The target is dihydroorotase from Dielma fastidiosa: MKRVLIKNGILVDKHNDLHQVKKDILCEDGLITDIQDVINDENAQVIDAEGLYVSAGMIDIHMHNRLREAVMDVDKLGVYRGVTAMIECGSAAVDEADKFAAEAKAAKTKYYALLSGHSEHGFSKDMADMDVEKINPTHYLECFDRYPDIFLGIKVACSNTITNDQGYALVKKAKSIAKERCLPVTVHVGTFPPDPCGLVEFLEAGDVITHTYHGKEVSLFQKDGTPKRSFVRARNRGVLFDVGHGSASFCYPVAARAFHKGFTPDLISTDIRLSNINGPAYSLAIVMSKCMAMGMNLLDVVDCVTYRAAKTYHLDMLGEIKIGKSADFTFFDIKEVNLELEDCYYNLQKVSQCIVPEKVMVSGGGESELYQCTEGYSKA

The starting design is a 64-residue minibinder: SLEEFQEKVRKTFKELAEKYSIEEVIEMFKAFRRFNHEKGSSQKNLDFLEELEDDEDLYNFIDQ

Here is the predicted structure of the unmutated complex.
């Protein structure tokens, strides 16, 4: 489609003051060209969004589809699940850069990666020989220069089971490399050692801590949900805090207490993969719905997966309903439901409102394409 | 000890990974983690298993 008119949608964009307002959107050659209360255009293909919310295309900044190689149709994690852009978060290694780039270009969903910061082979057969001294900064810089629109930073999984007591050294090195290109580092915090309070001191404005609300022994929070001082200082410095739900990294009691103390996430992501696609993560929409059930409003949860996500990873054409931006949209309903959903620790969370993606639009190369959302968990 | 528990897990799931698909091994591991949680295994053992719930982490662990 070259010229598209989206009619009657309830627009949701906190940053651009679209606070659940009904407007029409005109798009041409894959770009947003007009936003008005009413637009009539006889030459446009009309998409009637009556009864639907419309946001900028939702961005999942933390997903995985690589166990030594691609394991699923990646678009089942993207366009068929309400997501228009997604970031493979540390499973792509520098020695696989050309292969990943080909996969990214072939996907219907806009597909990006953070390079593995703990091995040049990433999650390859050779992980047993991990050594921070084998990380060559030149190889990373070459990947960023060769594929600047695919590799958006470096991921470090700082758990002792992965880093073998090298977590601080790996974060320091990843930060040094990423800084050469003004790119962020995303850090998985998990099993002690290393202490996450020490790790965060190597991070700067624009860097990301993921798995914020995990239930492992060494938490980011005091038992009452008060954030430890290192993380308060880090947030004040501009370090960003991501949900990164995953299979083992979202503890409802921890999250609920932290939310009650006012420590809500800057970013929302699934850490979705084969082990949690059928629960407990399910989809970005389900993780957003869990956050709403703990008191975040719709504008804020959408902002976490649109504007804030795009800004964090320098996706300048994405994440906004604004003239001149890419015509990427998620069309969704909010259904009243009566669900009890597990976190990663077998606690049940009651969810009474569920975000249900219906379709998405993805735009590129002067064209727009519409996809039906046939994947994900939406039962009531 | 934690080291003894880790080595038993590695051996068991390495053998399973030689016989079963990725999807089957992942489901077996999820069931094993739930069982350990329900029986009240030590926090160190539970935290270790929780780091392996990610598919890549399990397979990287068993290949060591």
């Amino acid at each position: 489609m070259k010229r598209v008119l989206i009619k009657n949608g309830i627009l949701v964009d906190k940053h651009n003051d679209l606070h659940q307002v009904k407007k029409d959107i005109l798009c041409e050659d894959g770009l947003i060209t007009d936003i008005q209360d009413v637009i009539n255009d006889e030459n446009a293909q009309v998409i009637d969004a009556e009864g639907l919310y419309v946001s900028a295309g939702m961005i999942d900044i933390h997903m995985h589809n690589r166990l030594r190689e691609a394991v699923m149709d990646v678009d089942k994690l993207g366009v068929y699940r309400g997501v228009t852009a997604m970031i493979e978060c540390g499973s792509a290694a520098v020695d696989e850069a050309d292969k990943f780039a080909a996969e990214a270009k072939a996907a219907k969903t806009k597909y990006y990666a953070l390079l593995s910061g703990h091995s040049e082979h990433g999650f390859s057969k050779d992980m047993a020989d991990m050594d921070v001294e084998k990380i060559n900064p030149t190889h990373y810089l070459e990947c960023f220069d060769r594929y600047p629109d695919i590799f958006l930073g470096i991921k470090v999984a700082c758990s002792n089971t992965i880093t073998n007591d090298q977590g601080y050294a790996l974060v320091k090195k990843a930060k040094s490399i990423a800084k050469e290109r003004c790119l962020p580092v995303t850090v998985h915090v998990g099993t002690f050692p290393p202490d996450p309070c020490g790790l965060v001191e190597f991070l700067e404005a624009g860097d990301v801590i993921t798995h914020t609300y995990h239930g492992k022994e060494v938490s980011l929070f005091q038992k009452d949900g008060t954030p430890k001082r290192s993380f308060v200082r880090a947030r004040n410095r501009g370090v960003l805090f991501d949900v990164g739900h995953g299979s083992a990294s979202f503890c409802y009691p921890v999250a609920a207490r932290a939310f009650h103390k006012g420590f809500t996430p800057d970013l929302i992501s699934t850490d979705i993969r084969l082990s949690n696609i059928n629960g407990p993560a399910y989809s970005l929409a389900i993780v957003m719905s869990k956050c709403m059930a703990m008191g975040m409003n719709l504008l804020d949860v959408v902002d976490c997966v649109t504007y804030r996500a795009a800004k964090t990873y320098h996706l300048d054409m994405l994440g906004e309903i604004k003239i001149g931006k890419s015509a990427d949209f998620t069309f969704f309903d909010i259904k009243e439901v009566n669900l009890e959903l597990e976190d990663c620790y077998y606690n049940l969370q009651k969810v009474s409102q569920c975000i249900v993606p219906e379709k998405v639009m993805v735009s590129g190369g002067g064209e727009s394409e519409l996809y039906q959302c046939t994947e994900g968990y939406s039962k009531a | 000890s934690l080291e003894e528990f880790q080595e038993k897990v590695r051996k068991t799931f390495k053998e399973l990974a030689e016989k079963y698909s990725i999807e089957e091994v992942i489901e077996m591991f999820k069931a094993f983690r739930r069982f350990n949680h329900e029986k009240g295994s030590s926090q160190k053992n539970l935290d270790f298993l929780e780091e392996l719930e990610d598919d890549e982490d399990l397979y990287n662990f068993i290949d060591q």

The site consists mostly of target loops. It combines charged side chains (R68, K216, D271, R273, E342), nonpolar and aromatic surfaces (L67, F123, I162, Y345, Y346) and accessible backbone at S247, L274, S275 and C344. The binder meets it with helices 2, 3 and 4. Below, residues numbered up to 64 are the binder's, and higher numbers are the target's. All structures are computed, and each effect reflects a model's assessment of the interface, not a measurement. Each mutant is built on and compared with the reference, the best design up to that point.

The first mutant changes E to A at position 53 and D to E at position 55. E53, in helix 3, lies against target S247, while D55, in helix 4, touches R273 and hydrogen-bonds to L274 and S275. Predicted binding is greatly improved, and this mutant becomes the reference. A53 keeps the old contacts, and E55 adds a salt bridge to R273 and contact with L67. Longer reach at 55 or one less acid at 53 could be responsible.

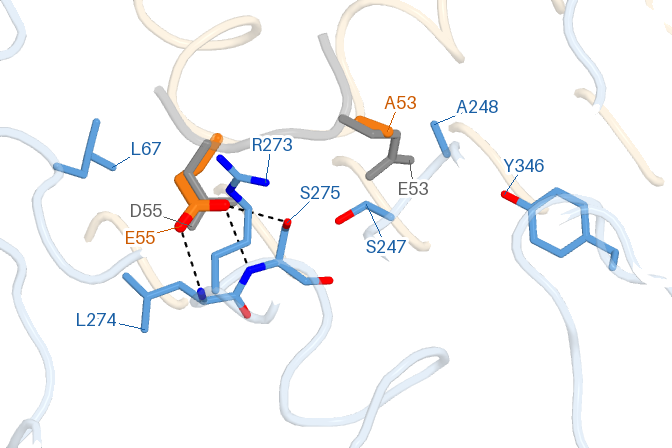
E to A at 53 and D to E at 55 near target S247, R273 and S275, with old side chains gray, new ones orange and target residues blue. Dashes in these pictures mark polar contacts in a single prediction; the text follows the consensus of the predictions, so the two can differ.

The next substitution is R to Y at position 33 in helix 2, where arginine hydrogen-bonds to the backbone of target S247 and C344. The result is a large predicted loss. Tyrosine rests against Y346 but makes neither bond, probably because its ring and single hydroxyl cannot replace the several donors of a guanidinium group.

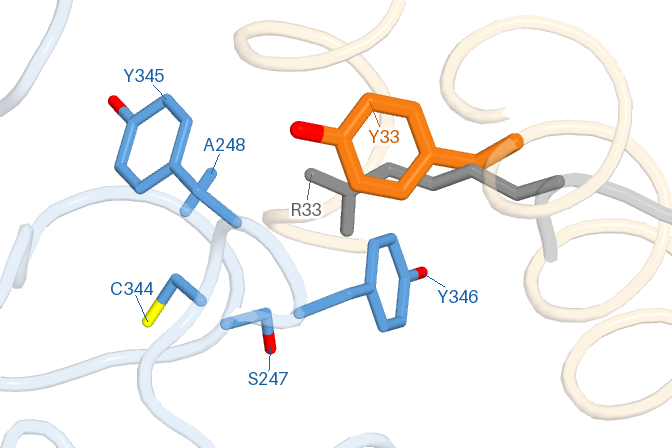
R to Y at 33, with target S247, C344 and Y346.

In helix 4, E to K at position 56 is paired with Y to R at position 59. E56 contacts target F123 and forms a salt bridge with R273, while Y59 grazes R68. Predicted binding is sharply reduced. The binder shifts, K56 makes only a backbone hydrogen bond to R273, and R59 lies against R68. Placing positive charges near two target arginines is a plausible cause.

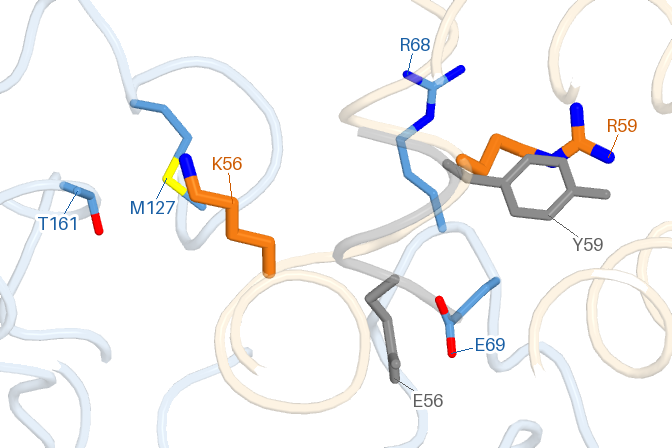
E to K at 56 and Y to R at 59 with target R68, E69 and M127, the old binder overlaid on the new pose.

Another mutant combines E to V at position 23 with D to V at position 57. The two acids make only marginal contact with target L274 and I162, respectively. The pair is predicted to boost binding and is carried into the reference. V23 remains peripheral, but V57 now sits against I162, suggesting that a nonpolar side chain suits this patch, although neither substitution is tested alone.

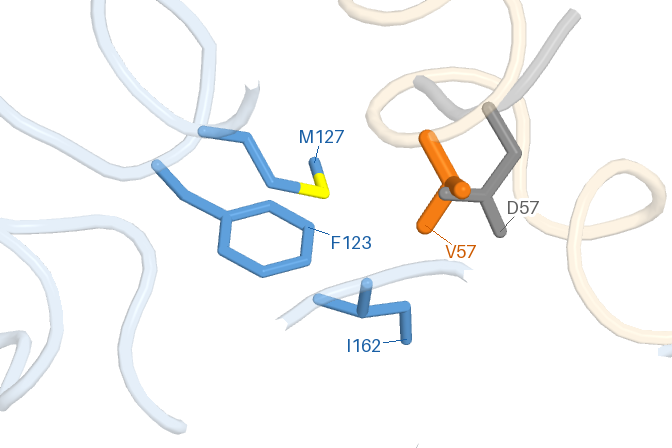
D to V at 57, with target F123, M127 and I162.

R to Y at position 33 then accompanies D to T at position 63. R33 bonds to the backbone of target S247 and C344, and D63, in helix 4, pairs with R68. Predicted binding is strongly reduced. Both backbone bonds and the salt bridge disappear. Since Y33 alone gives a large loss on the earlier reference, the cost of T63 is uncertain.

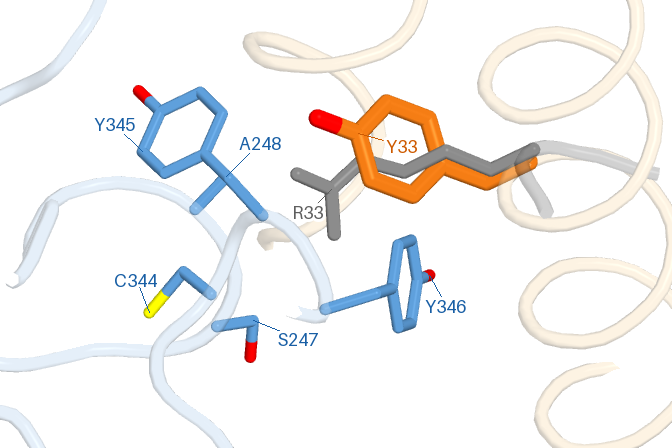
R to Y at 33, beside target S247, A248 and C344.

The following mutant has K to Y at position 30 and L to I at position 52. K30, in helix 2, hydrogen-bonds to the backbone of target S275, and L52, in helix 3, brushes T161. This combination is predicted to diminish binding. Y30 leans on S247 without that bond, I52 has no stable contact, and binder I26 loses touch with L274 and S275. The bulky ring may unsettle the fit along this loop.

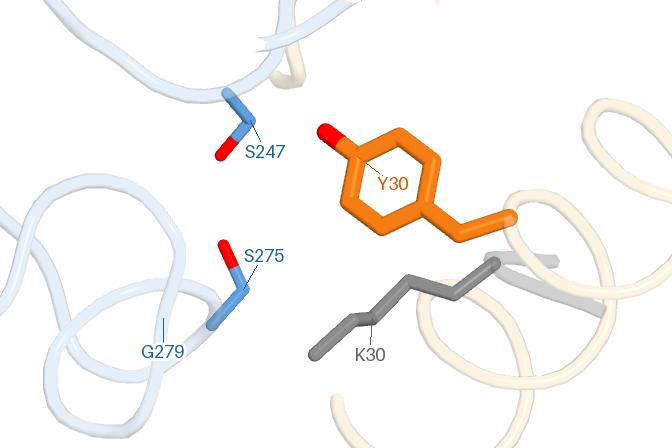
K to Y at 30, with target S247, S275 and G279.

R to V at position 33 is combined with D to I at position 54. R33 bridges target S247 and C344, while D54, in the loop before helix 4, pairs with R273 but lies near the acidic D271. A predicted loss follows. Both new side chains scarcely reach the target, so any relief of charge repulsion apparently fails to offset the missing polar bonds.

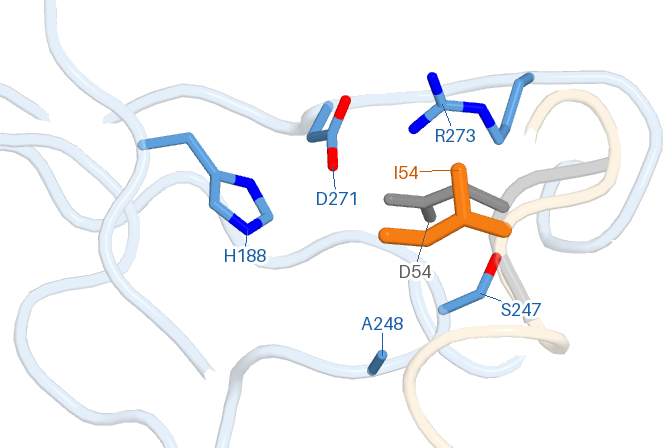
D to I at 54, with target H188, D271 and R273.

Next come K to S at position 30 and E to Q at position 51. K30 bonds to target S275, and E51, in helix 3, hydrogen-bonds to S159, H188 and T191 and pairs with K216. Predicted binding is reduced. Serine seems too short to keep the S275 bond, and Q51 exchanges the polar network for contact with F192. Either substitution could contribute.

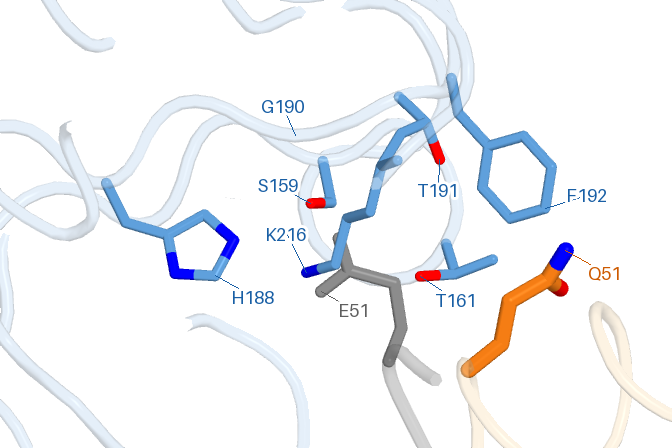
E to Q at 51, with target S159, H188, T191, F192 and K216.

A further mutant changes E to L at position 51 and E to D at position 55. E51 holds the network just described, and E55 hydrogen-bonds to target L274 and S275. Predicted binding is essentially unchanged, and the reference stays. D55 preserves those bonds, whereas L51 merely touches T191. The contacts do not explain why losing the network is tolerated, though a new bond from binder K30 to target G279 may compensate.

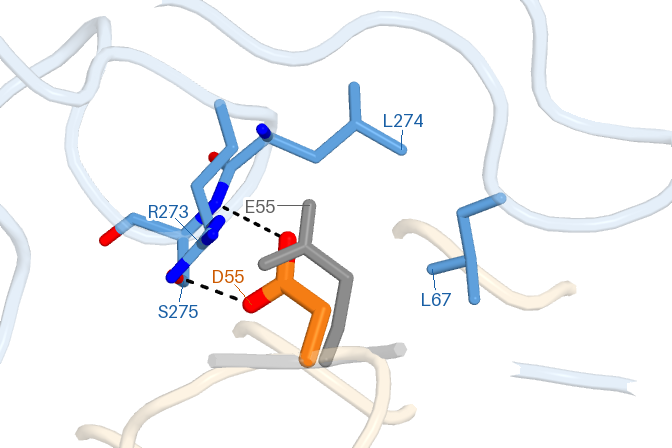
E to D at 55, with target L67, R273, L274 and S275.

R to I at position 34 is tested with Y to Q at position 59. R34, in helix 2, forms a salt bridge with target E342 and a backbone hydrogen bond to Y346, while Y59 lies across L67 and R68. The predicted loss is large. I34 touches Y346 without either polar interaction, and Q59 retains only R68. Contacts thus thin out in two separate parts of the site, which may account for the effect.

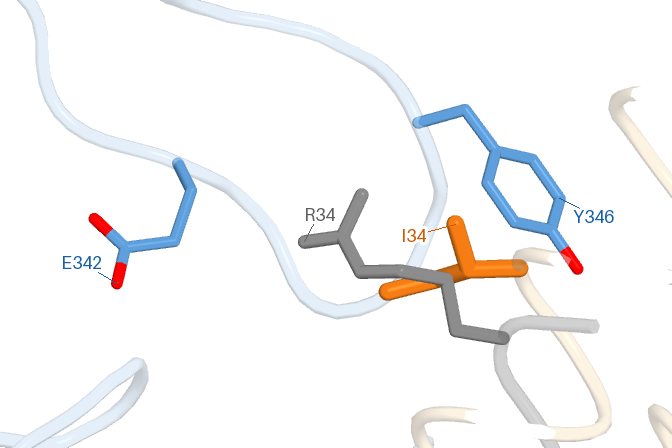
R to I at 34, with target E342 and Y346.

Within helix 2, K to A at position 30 and R to L at position 34 replace the partners of target S275 and E342. Together they are predicted to diminish binding. L34 rests on Y346 and A30 barely reaches it. The likely reason is that neither side chain can donate a hydrogen bond or pair with an acid.

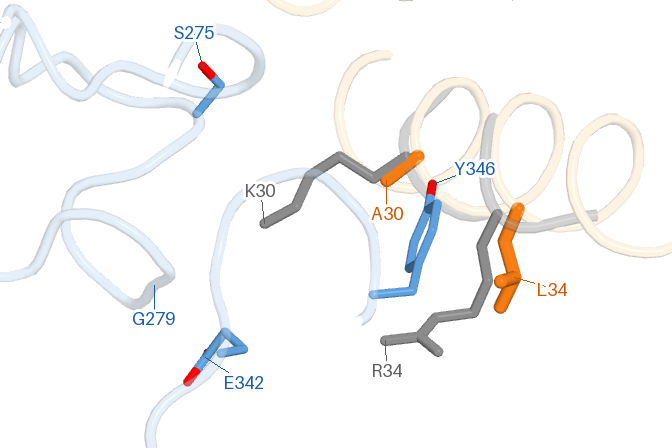
K to A at 30 and R to L at 34, with target S275, E342 and Y346.

K to Q at position 30 is then paired with F to Q at position 48. K30 bonds to the target backbone at S275, and F48, in helix 3, covers T161. Predicted binding is reduced. Both glutamines make only glancing contact, suggesting that a neutral amide replaces neither the lysine's bond nor the ring's surface.

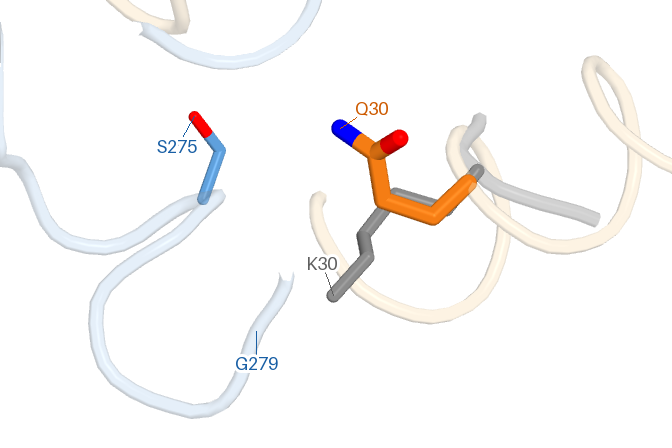
K to Q at 30, with target S275 and G279.

Another mutant carries V to F at position 23 and K to R at position 30. V23 grazes target L274, next to the S275 backbone bound by K30. This brings a large predicted loss. F23 makes fuller contact with L274, R30 bonds to the backbone of G279 instead, and binder R34 loses its hydrogen bond to Y346. One or both larger side chains may displace helix 2.

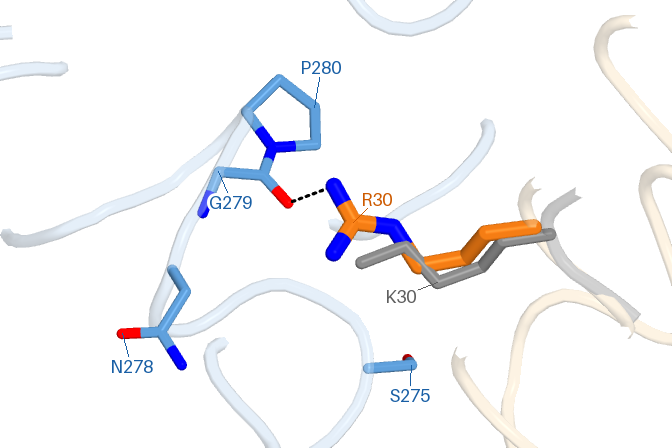
K to R at 30, with target S275, N278 and G279.

The substitution E to D at position 50 shortens a helix 3 acid that touches target K216 and A248 and hydrogen-bonds to Y345. It yields a predicted gain and becomes the reference. D50 keeps the same partners, so its own contacts do not explain the result. Elsewhere, H37 gains contact with Y345, E55 regains a salt bridge to R273, and E51 touches I162 but loses its salt bridge to K216. The shorter side chain may let the binder settle more favorably.

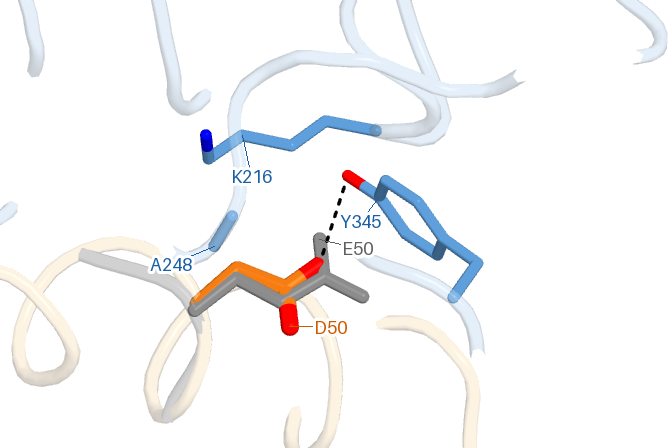
E to D at 50, with target K216, A248 and Y345.

This mutant is the best of the series, with predicted binding greatly improved over the start. It carries V23, D50, A53, E55 and V57: SLEEFQEKVRKTFKELAEKYSIVEVIEMFKAFRRFNHEKGSSQKNLDFLDELADEEVLYNFIDQ

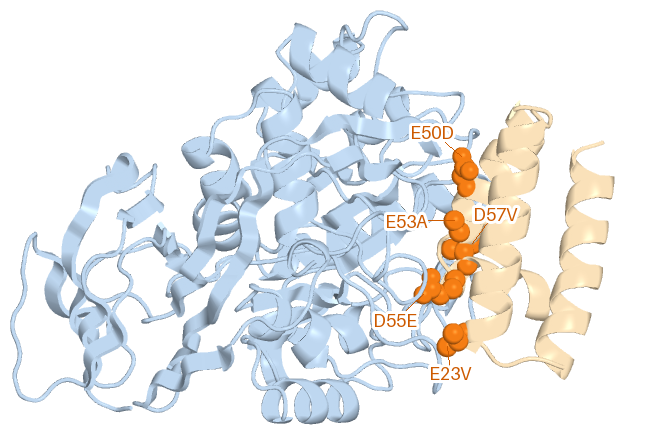
The final complex, with the target pale blue, the binder pale orange and side chains that differ from the start as orange spheres.

For this target, the predictions favor a basic face on helix 2: K30 for the S275 backbone, R33 for the S247 and C344 backbone, and R34 for E342. The evidence is clearest for R33, the only one of these replaced alone. On helices 3 and 4 and the loop between them, they favor a short acid at 50 beside Y345 and acids at 54 to 56 around R273, with either acid apparently workable at 55. Small nonpolar residues, A53 against S247 and V57 against F123 and I162, each feature in a paired gain. Y59 on L67 and R68 appears worth keeping, while position 51 accepts leucine in the one pairing tested. The predictions argue against aromatic, shortened or neutral replacements for the three basic residues, against enlarging positions 23 and 30 together, and against adding positive charge to helix 4 opposite target R68 and R273.